Client: My starting design is this nanobody: QGQLVESGGGLVQPGGSLRLSCADAGSLFIIVTMGWYRQAPGKERELVARIANNGITNYADFVKGRFTISRDNAKSTLYLQMNSLKPEDTAMYYCAKSYSWDPGGTKLYWGQGTRVTVSA

Its target is a type II toxin-antitoxin system RelE/ParE family toxin from Euryarchaeota: MGRYNIEYTEIADRHLNIIKRRDGDYLSKIIDKIDFCLGEHLFDHIQQCNKKKLKGKKNTHRLHVQRKYTVFYTISDAEQNTSVVVHMVMDYKTAHKRYSHIDL

Predicted structure:
Amino acid sequence: MGRYNIEYTEIADRHLNIIKRRDGDYLSKIIDKIDFCLGEHLFDHIQQCNKKKLKGKKNTHRLHVQRKYTVFYTISDAEQNTSVVVHMVMDYKTAHKRYSHIDL
Amino acid sequence: QGQLVESGGGLVQPGGSLRLSCADAGSLFIIVTMGWYRQAPGKERELVARIANNGITNYADFVKGRFTISRDNAKSTLYLQMNSLKPEDTAMYYCAKSYSWDPGGTKLYWGQGTRVTVSA
């Protein structure tokens, strides 16, 4: 269990379910990367964790998974608890084209 | 997106037991919070038990240790073991899932229900 709670939206569930069907071996890699980079190391600068806050956005962040998938997430902060909400997961190329349209 | 499908309801005498099941083929089961709710005739739907994806459980006070919620993530199936059943447990039992950690703002996605009747 990681240091930060991770929640998923219905849209993220739909995206991950599509990935499970198309590219099932990769699903575990995505979940493991989310758990490690966001659950354990949310604020750490670790080379394996390609995370970035999107320019010009309040609370929109992305995590790249081996240049094949991109995870879009927000950071929720309530009193003594910080948590992560995973909103979308899409292929790397599609994500890159859509950065300006994503404001979570 | 799959549909939640409940089973295992039926007619049972007071003091008896039933095990309810709920299958969810349409979600990544490992990321959702699952719950059981019930609705007796003329009453509001109420929480019975809830289990988060990490296994943390929450029970309504009226359960008083008689029911046990569990999940099998490999089979994408939620269970409710109901023991020591009482006539007041008579209700339609619904499976539900959610995608948020905050219950106050959480949208619930419902199954069709399975009927439980506890009668002498």
């Amino acid at each position: 269990m990681g240091r930060y709670n991770i929640e998923y939206t219905e849209i993220a569930d739909r995206h991950l379910n599509i990935i499970k069907r198309r590219d099932g071996d990769y699903l575990s890699k995505i979940i493991d990367k989310i758990d490690f980079c966001l659950g354990e190391h949310l604020f750490d600068h670790i080379q394996q964790c390609n995370k970035k806050k999107l320019k010009g956005k309040k609370n929109t962040h992305r995590l790249h998974v081996q240049r094949k998938y991109t995870v879009f997430y927000t950071i929720s902060d309530a009193e003594q608890n910080t948590s992560v909400v995973v909103h979308m997961v899409m292929d790397y190329k599609t994500a890159h084209k859509r950065y300006s349209h994503i404001d979570l | 997106q799959g549909q939640l499908v409940e089973s295992g309801g039926g007619l049972v005498q007071p003091g008896g037991s039933l095990r309810l099941s709920c299958a969810d083929a349409g979600s990544l089961f490992i990321i959702v919070t699952m719950g059981w709710y019930r609705q007796a005739p003329g009453k509001e739907r109420e929480l019975v038990a809830r289990i988060a994806n990490n296994g943390i459980t929450n029970y309504a006070d009226f359960v008083k240790g008689r029911f046990t919620i569990s999940r099998d993530n490999a089979k994408s199936t939620l269970y409710l073991q109901m023991n020591s059943l009482k006539p007041e447990d008579t209700a339609m039992y619904y499976c539900a899932k959610s995608y948020s950690w905050d219950p106050g703002g959480t949208k619930l996605y419902w199954g069709q229900g399975t009927r439980v009747t506890v009668s002498a």

How does it sit?

Consultant: It has no reliable placement on the toxin. All structures and outcomes here are computed rather than measured. Numbering runs sequentially along each chain, without an antibody scheme.

Client: What does N54L do in the nanobody's CDR2?

Consultant: The calculation disfavors it, so the start remains the current lead. A polar amide gives way to a hydrophobic side chain, but neither design docks convincingly enough for contacts to explain the result.

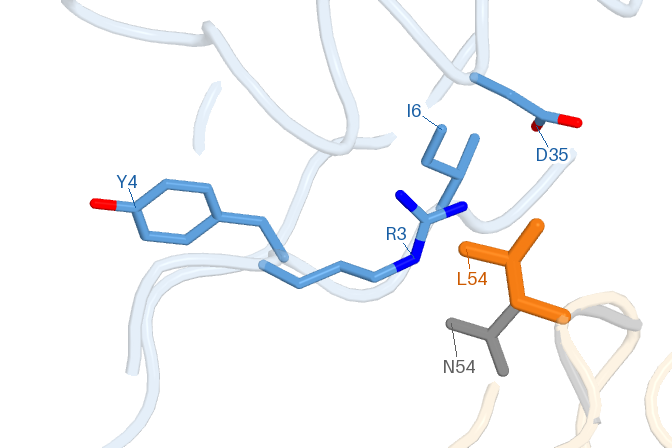
N54L near target R3, Y4, I6 and D35, with the old binder overlaid on the new pose, the old side chain gray, the new orange and target residues blue. Dashes in these pictures mark polar contacts in a single prediction; the text counts only contacts that most of the models share.

Client: And P103G in CDR3?

Consultant: It is neither favored nor disfavored, and is not kept. Trading rigid proline for flexible glycine leaves the placement unresolved.

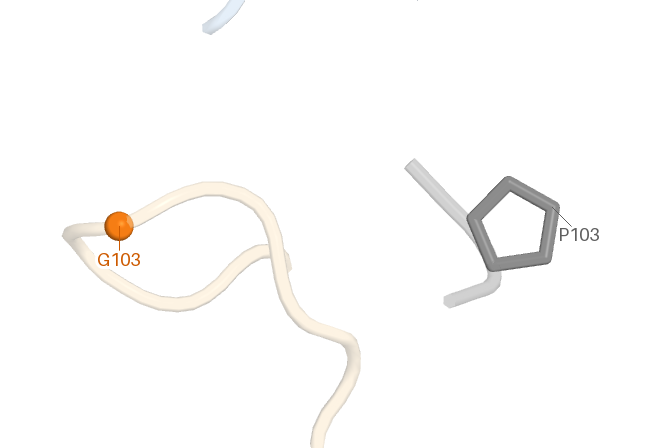
P103G, with the old binder overlaid on the new pose and no target residue close enough to draw.

Client: What about V32H in CDR1 with I56N in CDR2?

Consultant: The pair is favored and becomes the current lead. A definite pose appears: binder N56 rests against target M1 and hydrogen-bonds to target N5, while binder H32 grazes target D13. Polar side chains plausibly suit those two polar partners, though this design cannot separate the swaps.

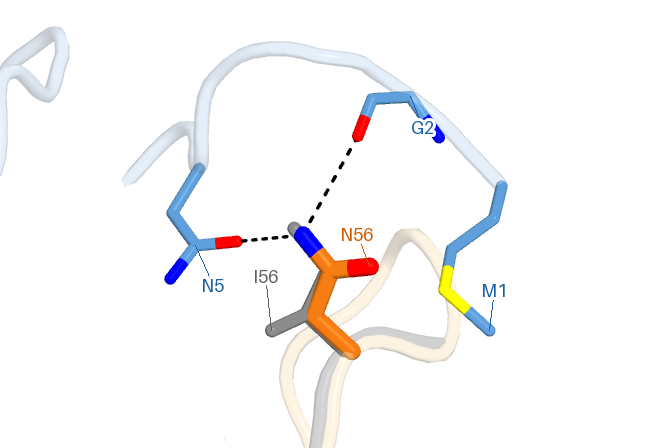
I56N near target M1, G2 and N5, with the old binder overlaid on the new pose.

Client: From there, L28Y in CDR1 with N56W?

Consultant: This is strongly disfavored. In the current lead, binder L28 nestles against target L16, N17 and K20, and binder N56 meets target M1 and N5; with the swaps, the pose is uncertain. Either aromatic side chain could be too bulky.

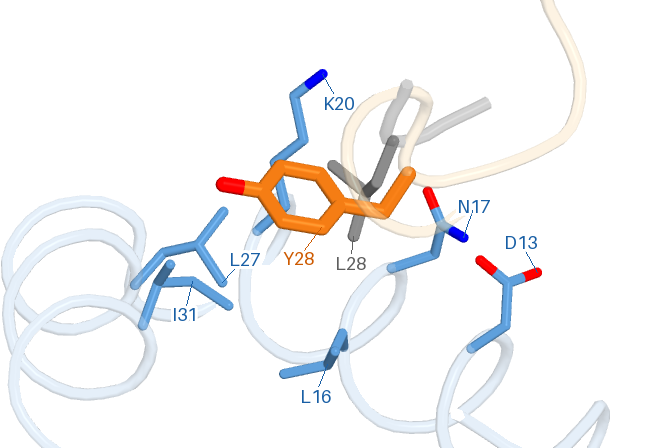
L28Y among target D13, L16, N17, K20, L27 and I31.

Client: Suppose H32V restores the original valine?

Consultant: The reversal is disfavored, so histidine contributes in its own right. Valine loses the light touch on target D13. Binder L28 also leaves target K20, though it gains a backbone hydrogen bond to target D13.

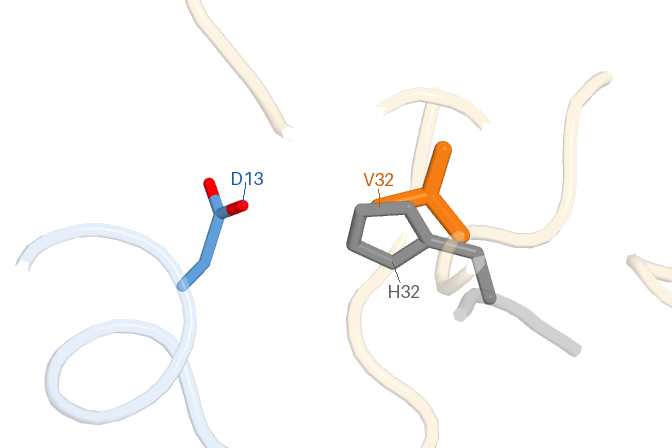
H32V beside target D13.

Client: How about A52G and N56G together in CDR2?

Consultant: The calculation disfavors them. Binder A52 brushes target N5, and binder N56 engages target M1 and N5, but neither glycine holds a contact. Losing those side chains probably costs support, in unknown shares.

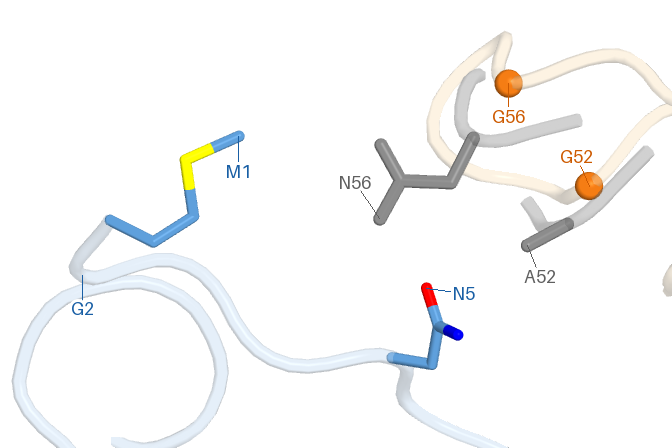
N56G and A52G near target M1, G2 and N5.

Client: And L28D in CDR1 with G55E in CDR2?

Consultant: They are disfavored by a wide margin, and no dependable pose remains. Aspartate puts a charge where leucine lies against target L16, while glutamate adds charge and bulk where glycine skims target M1. Either could be responsible.

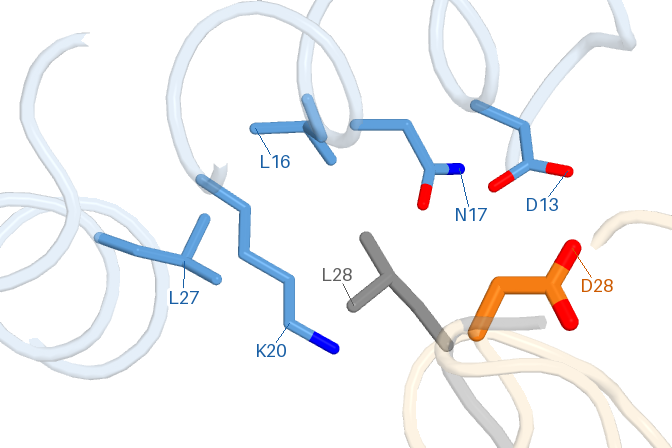
L28D near target D13, L16, N17, K20 and L27, with the variant overlaid on the earlier pose.

Client: What happens with H32A?

Consultant: It is heavily disfavored, and the pose becomes unreliable. Histidine's faint contact with target D13 hardly explains so large an effect, but neither alanine nor valine substitutes for it, which suggests that its polar ring matters.

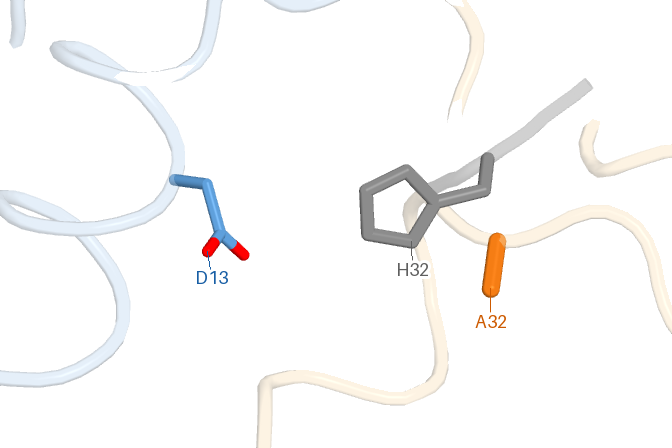
H32A beside target D13.

Client: What of G55S alone?

Consultant: The calculation is indifferent, so glycine stays. Its marginal contact with target M1 disappears, and serine finds no lasting partner. This position seems to contribute little directly.

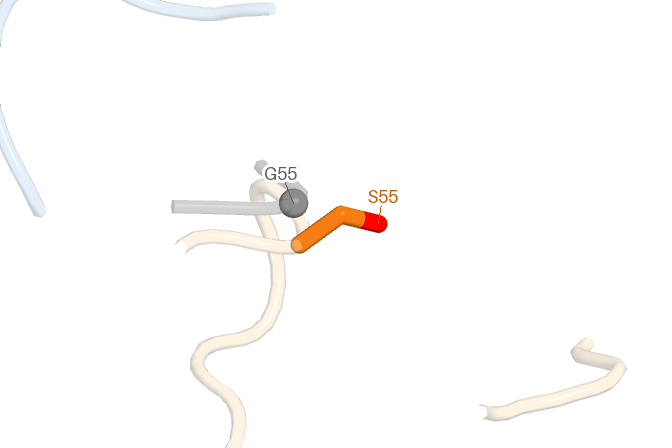
G55S, with no target residue close enough to draw.

Client: And N56Y?

Consultant: That swap is disfavored. Tyrosine loses the hydrogen bond to target N5 and only grazes target M1. A compact amide appears to fit this N-terminal stretch better than a large ring.

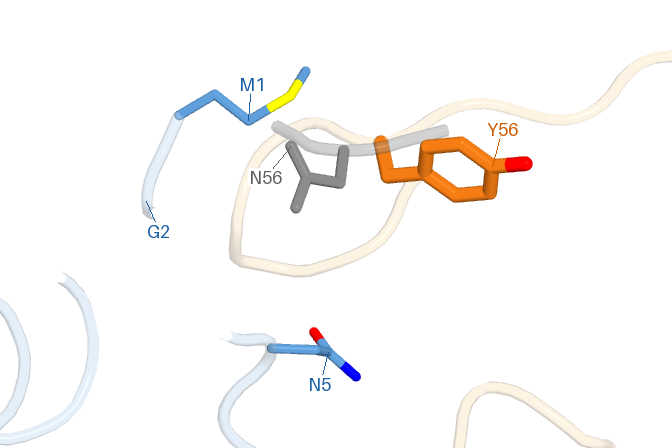
N56Y near target M1, G2 and N5.

Client: In CDR1, what does I31W do?

Consultant: The calculation strongly disfavors it. Binder I31 sits against target Y8 and D13, whereas the tryptophan design has no settled placement. The space there is probably too tight for an indole.

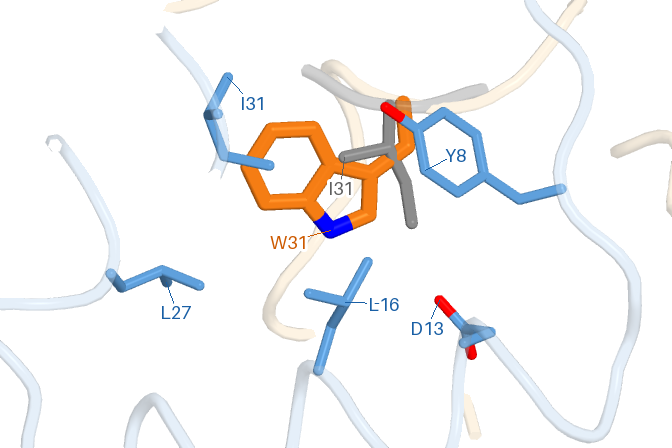
Binder I31W among target Y8, D13, L16, L27 and I31.

Client: And next door, I30R?

Consultant: It is favored and joins the current lead. Arginine keeps isoleucine's contact with target I31 and adds a salt bridge to target D32. Its long hydrocarbon stem and charged tip plausibly suit this pairing of hydrophobic and acidic helix residues. Elsewhere, binder S27 gains a hydrogen bond to target N17, while binder L28 leaves target K20 and binder I31 leaves target D13.

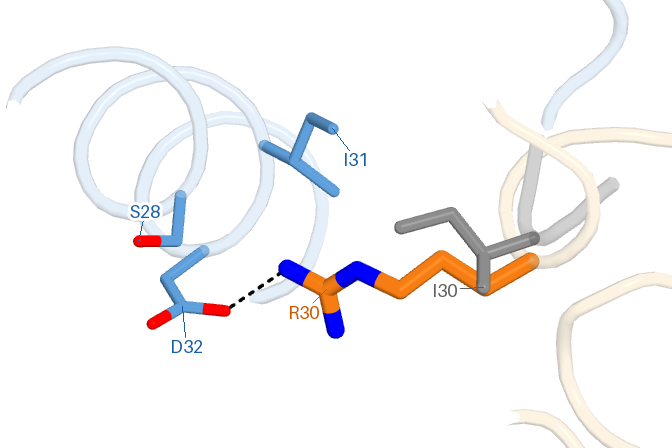
I30R near target S28, I31 and D32.

Client: With arginine in place, how does S100L fare in CDR3?

Consultant: It is disfavored. Binder S100 pairs its backbone with target Y8 and leans on target V85. Leucine keeps both, adding contacts with target E7 and T9 and a backbone hydrogen bond with target E10. Binder R30 also gains a salt bridge to target D35, while binder D102 loses target H87. With so much gained, the contacts do not readily explain the result.

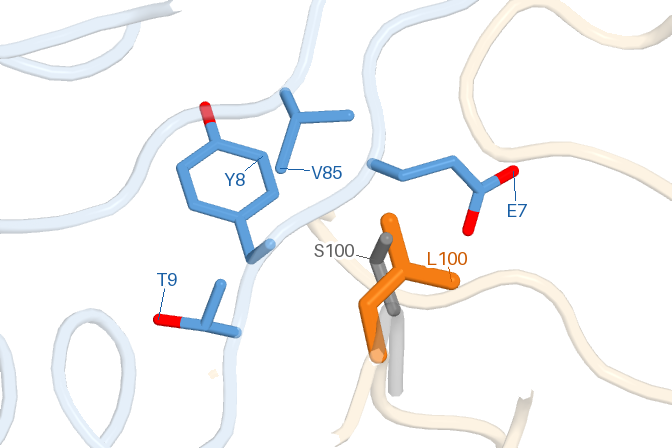
S100L near target E7, Y8, T9 and V85.

Client: What about N53S in CDR2?

Consultant: The calculation favors it, and it is carried forward. Asparagine hydrogen-bonds to the backbone of target I6, whereas serine only brushes that residue. A smaller side chain may let the loop settle more comfortably, but the contacts alone do not account for the gain.

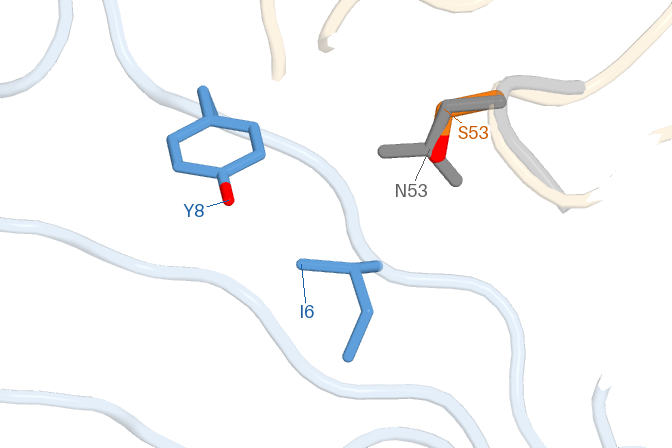
N53S near target I6 and Y8.

Client: And S27W in CDR1?

Consultant: This design is disfavored. Tryptophan still lies against target K20 but gives up serine's hydrogen bond to target N17. That loss may outweigh the contact that binder N56 regains with target M1.

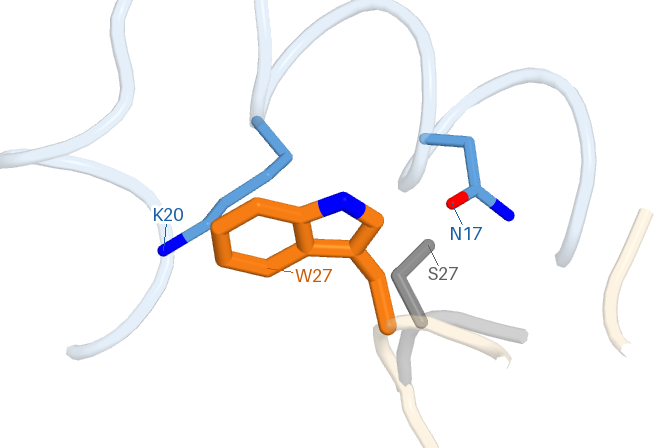
S27W beside target N17 and K20.

Client: What does N54L do on the current lead?

Consultant: This time it is neither favored nor disfavored, so asparagine stays. Binder N54 touches target G2 and hydrogen-bonds to target N5 and the backbone of target Y4. Leucine keeps the first contact and trades those bonds for a backbone bond with target M1 and packing against target I6, D35 and G39. Binder S53 also gains a bond to the backbone of target I6. The exchange seems roughly even, and shows that a swap's outcome can depend on the surrounding design.

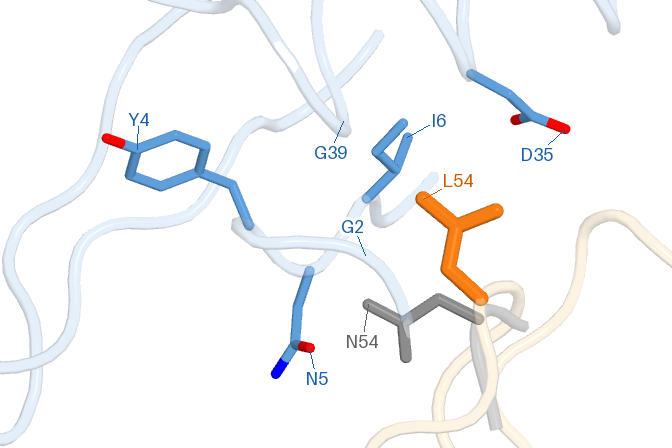
N54L among target G2, Y4, N5, I6, D35 and G39.

Client: How about I31Y in the binder?

Consultant: It is sharply disfavored. Isoleucine fits against target Y8 and target I31, but with tyrosine the pose is no longer trustworthy. As with tryptophan, an aromatic ring probably overfills the site.

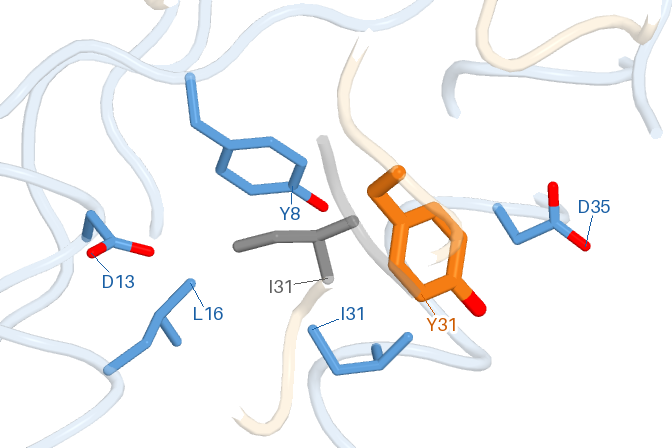
Binder I31Y among target Y8, D13, L16, I31 and D35.

Client: And S100A?

Consultant: It is favored by the calculation and becomes the current lead. Alanine preserves the backbone pairing with target Y8 and the contact with target V85, and adds packing against target T9. Taken with the leucine result, this suggests a site that needs no hydroxyl and prefers a small side chain.

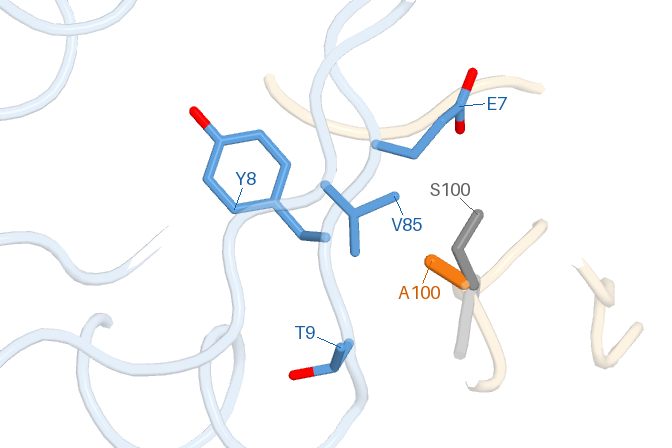
S100A near target E7, Y8, T9 and V85.

Client: Which design comes out best overall?

Consultant: The one carrying I30R, V32H, N53S, I56N and S100A, which is strongly favored over the start and has a confidently predicted interface: QGQLVESGGGLVQPGGSLRLSCADAGSLFRIHTMGWYRQAPGKERELVARIASNGNTNYADFVKGRFTISRDNAKSTLYLQMNSLKPEDTAMYYCAKSYAWDPGGTKLYWGQGTRVTVSA

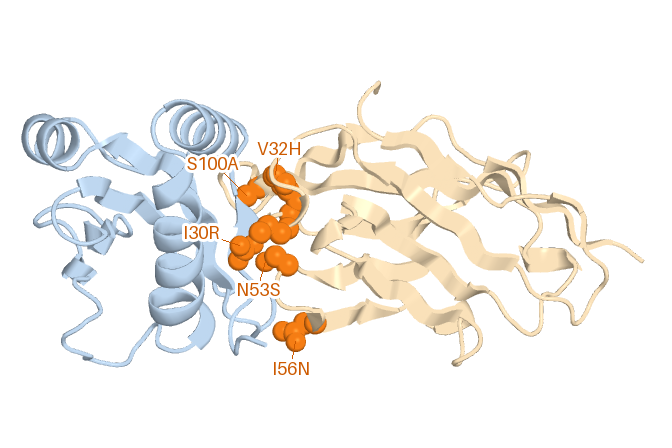
The final complex, with the target pale blue, the binder pale orange and the side chains that differ from the start as orange spheres.

Client: So what does this target want from a binder?

Consultant: The predictions favor a grip shared by all three loops. In CDR1, they favor medium-sized aliphatic side chains: binder L28 against target L16 and N17, and binder I31 against target Y8 and I31. Polar residues flank them, with binder S27 hydrogen-bonding to target N17 and binder H32 to target D13. Binder R30 rests on target I31, although its salt bridge is absent from the final model. Binder T33, never varied, bonds to target E7.

In CDR2, compact residues meet the target's N-terminal stretch. Binder A52 packs against target N5, binder N54 and N56 hydrogen-bond to it, and serine is preferred to asparagine at binder position 53. Leucine is tolerated at 54 in a well-placed design.

In CDR3, small A100 pairs its backbone with target Y8. Binder Y99, K107 and Y109 surround target E10, the lysine forming a salt bridge, though no swap tests them.

The predictions argue against aromatic bulk at binder positions 27, 31 and 56, leucine at 100, and alanine or valine at 32. Replacing binder L28 also looks risky, though it is only changed alongside other swaps. Extra contacts alone do not guarantee better predicted binding.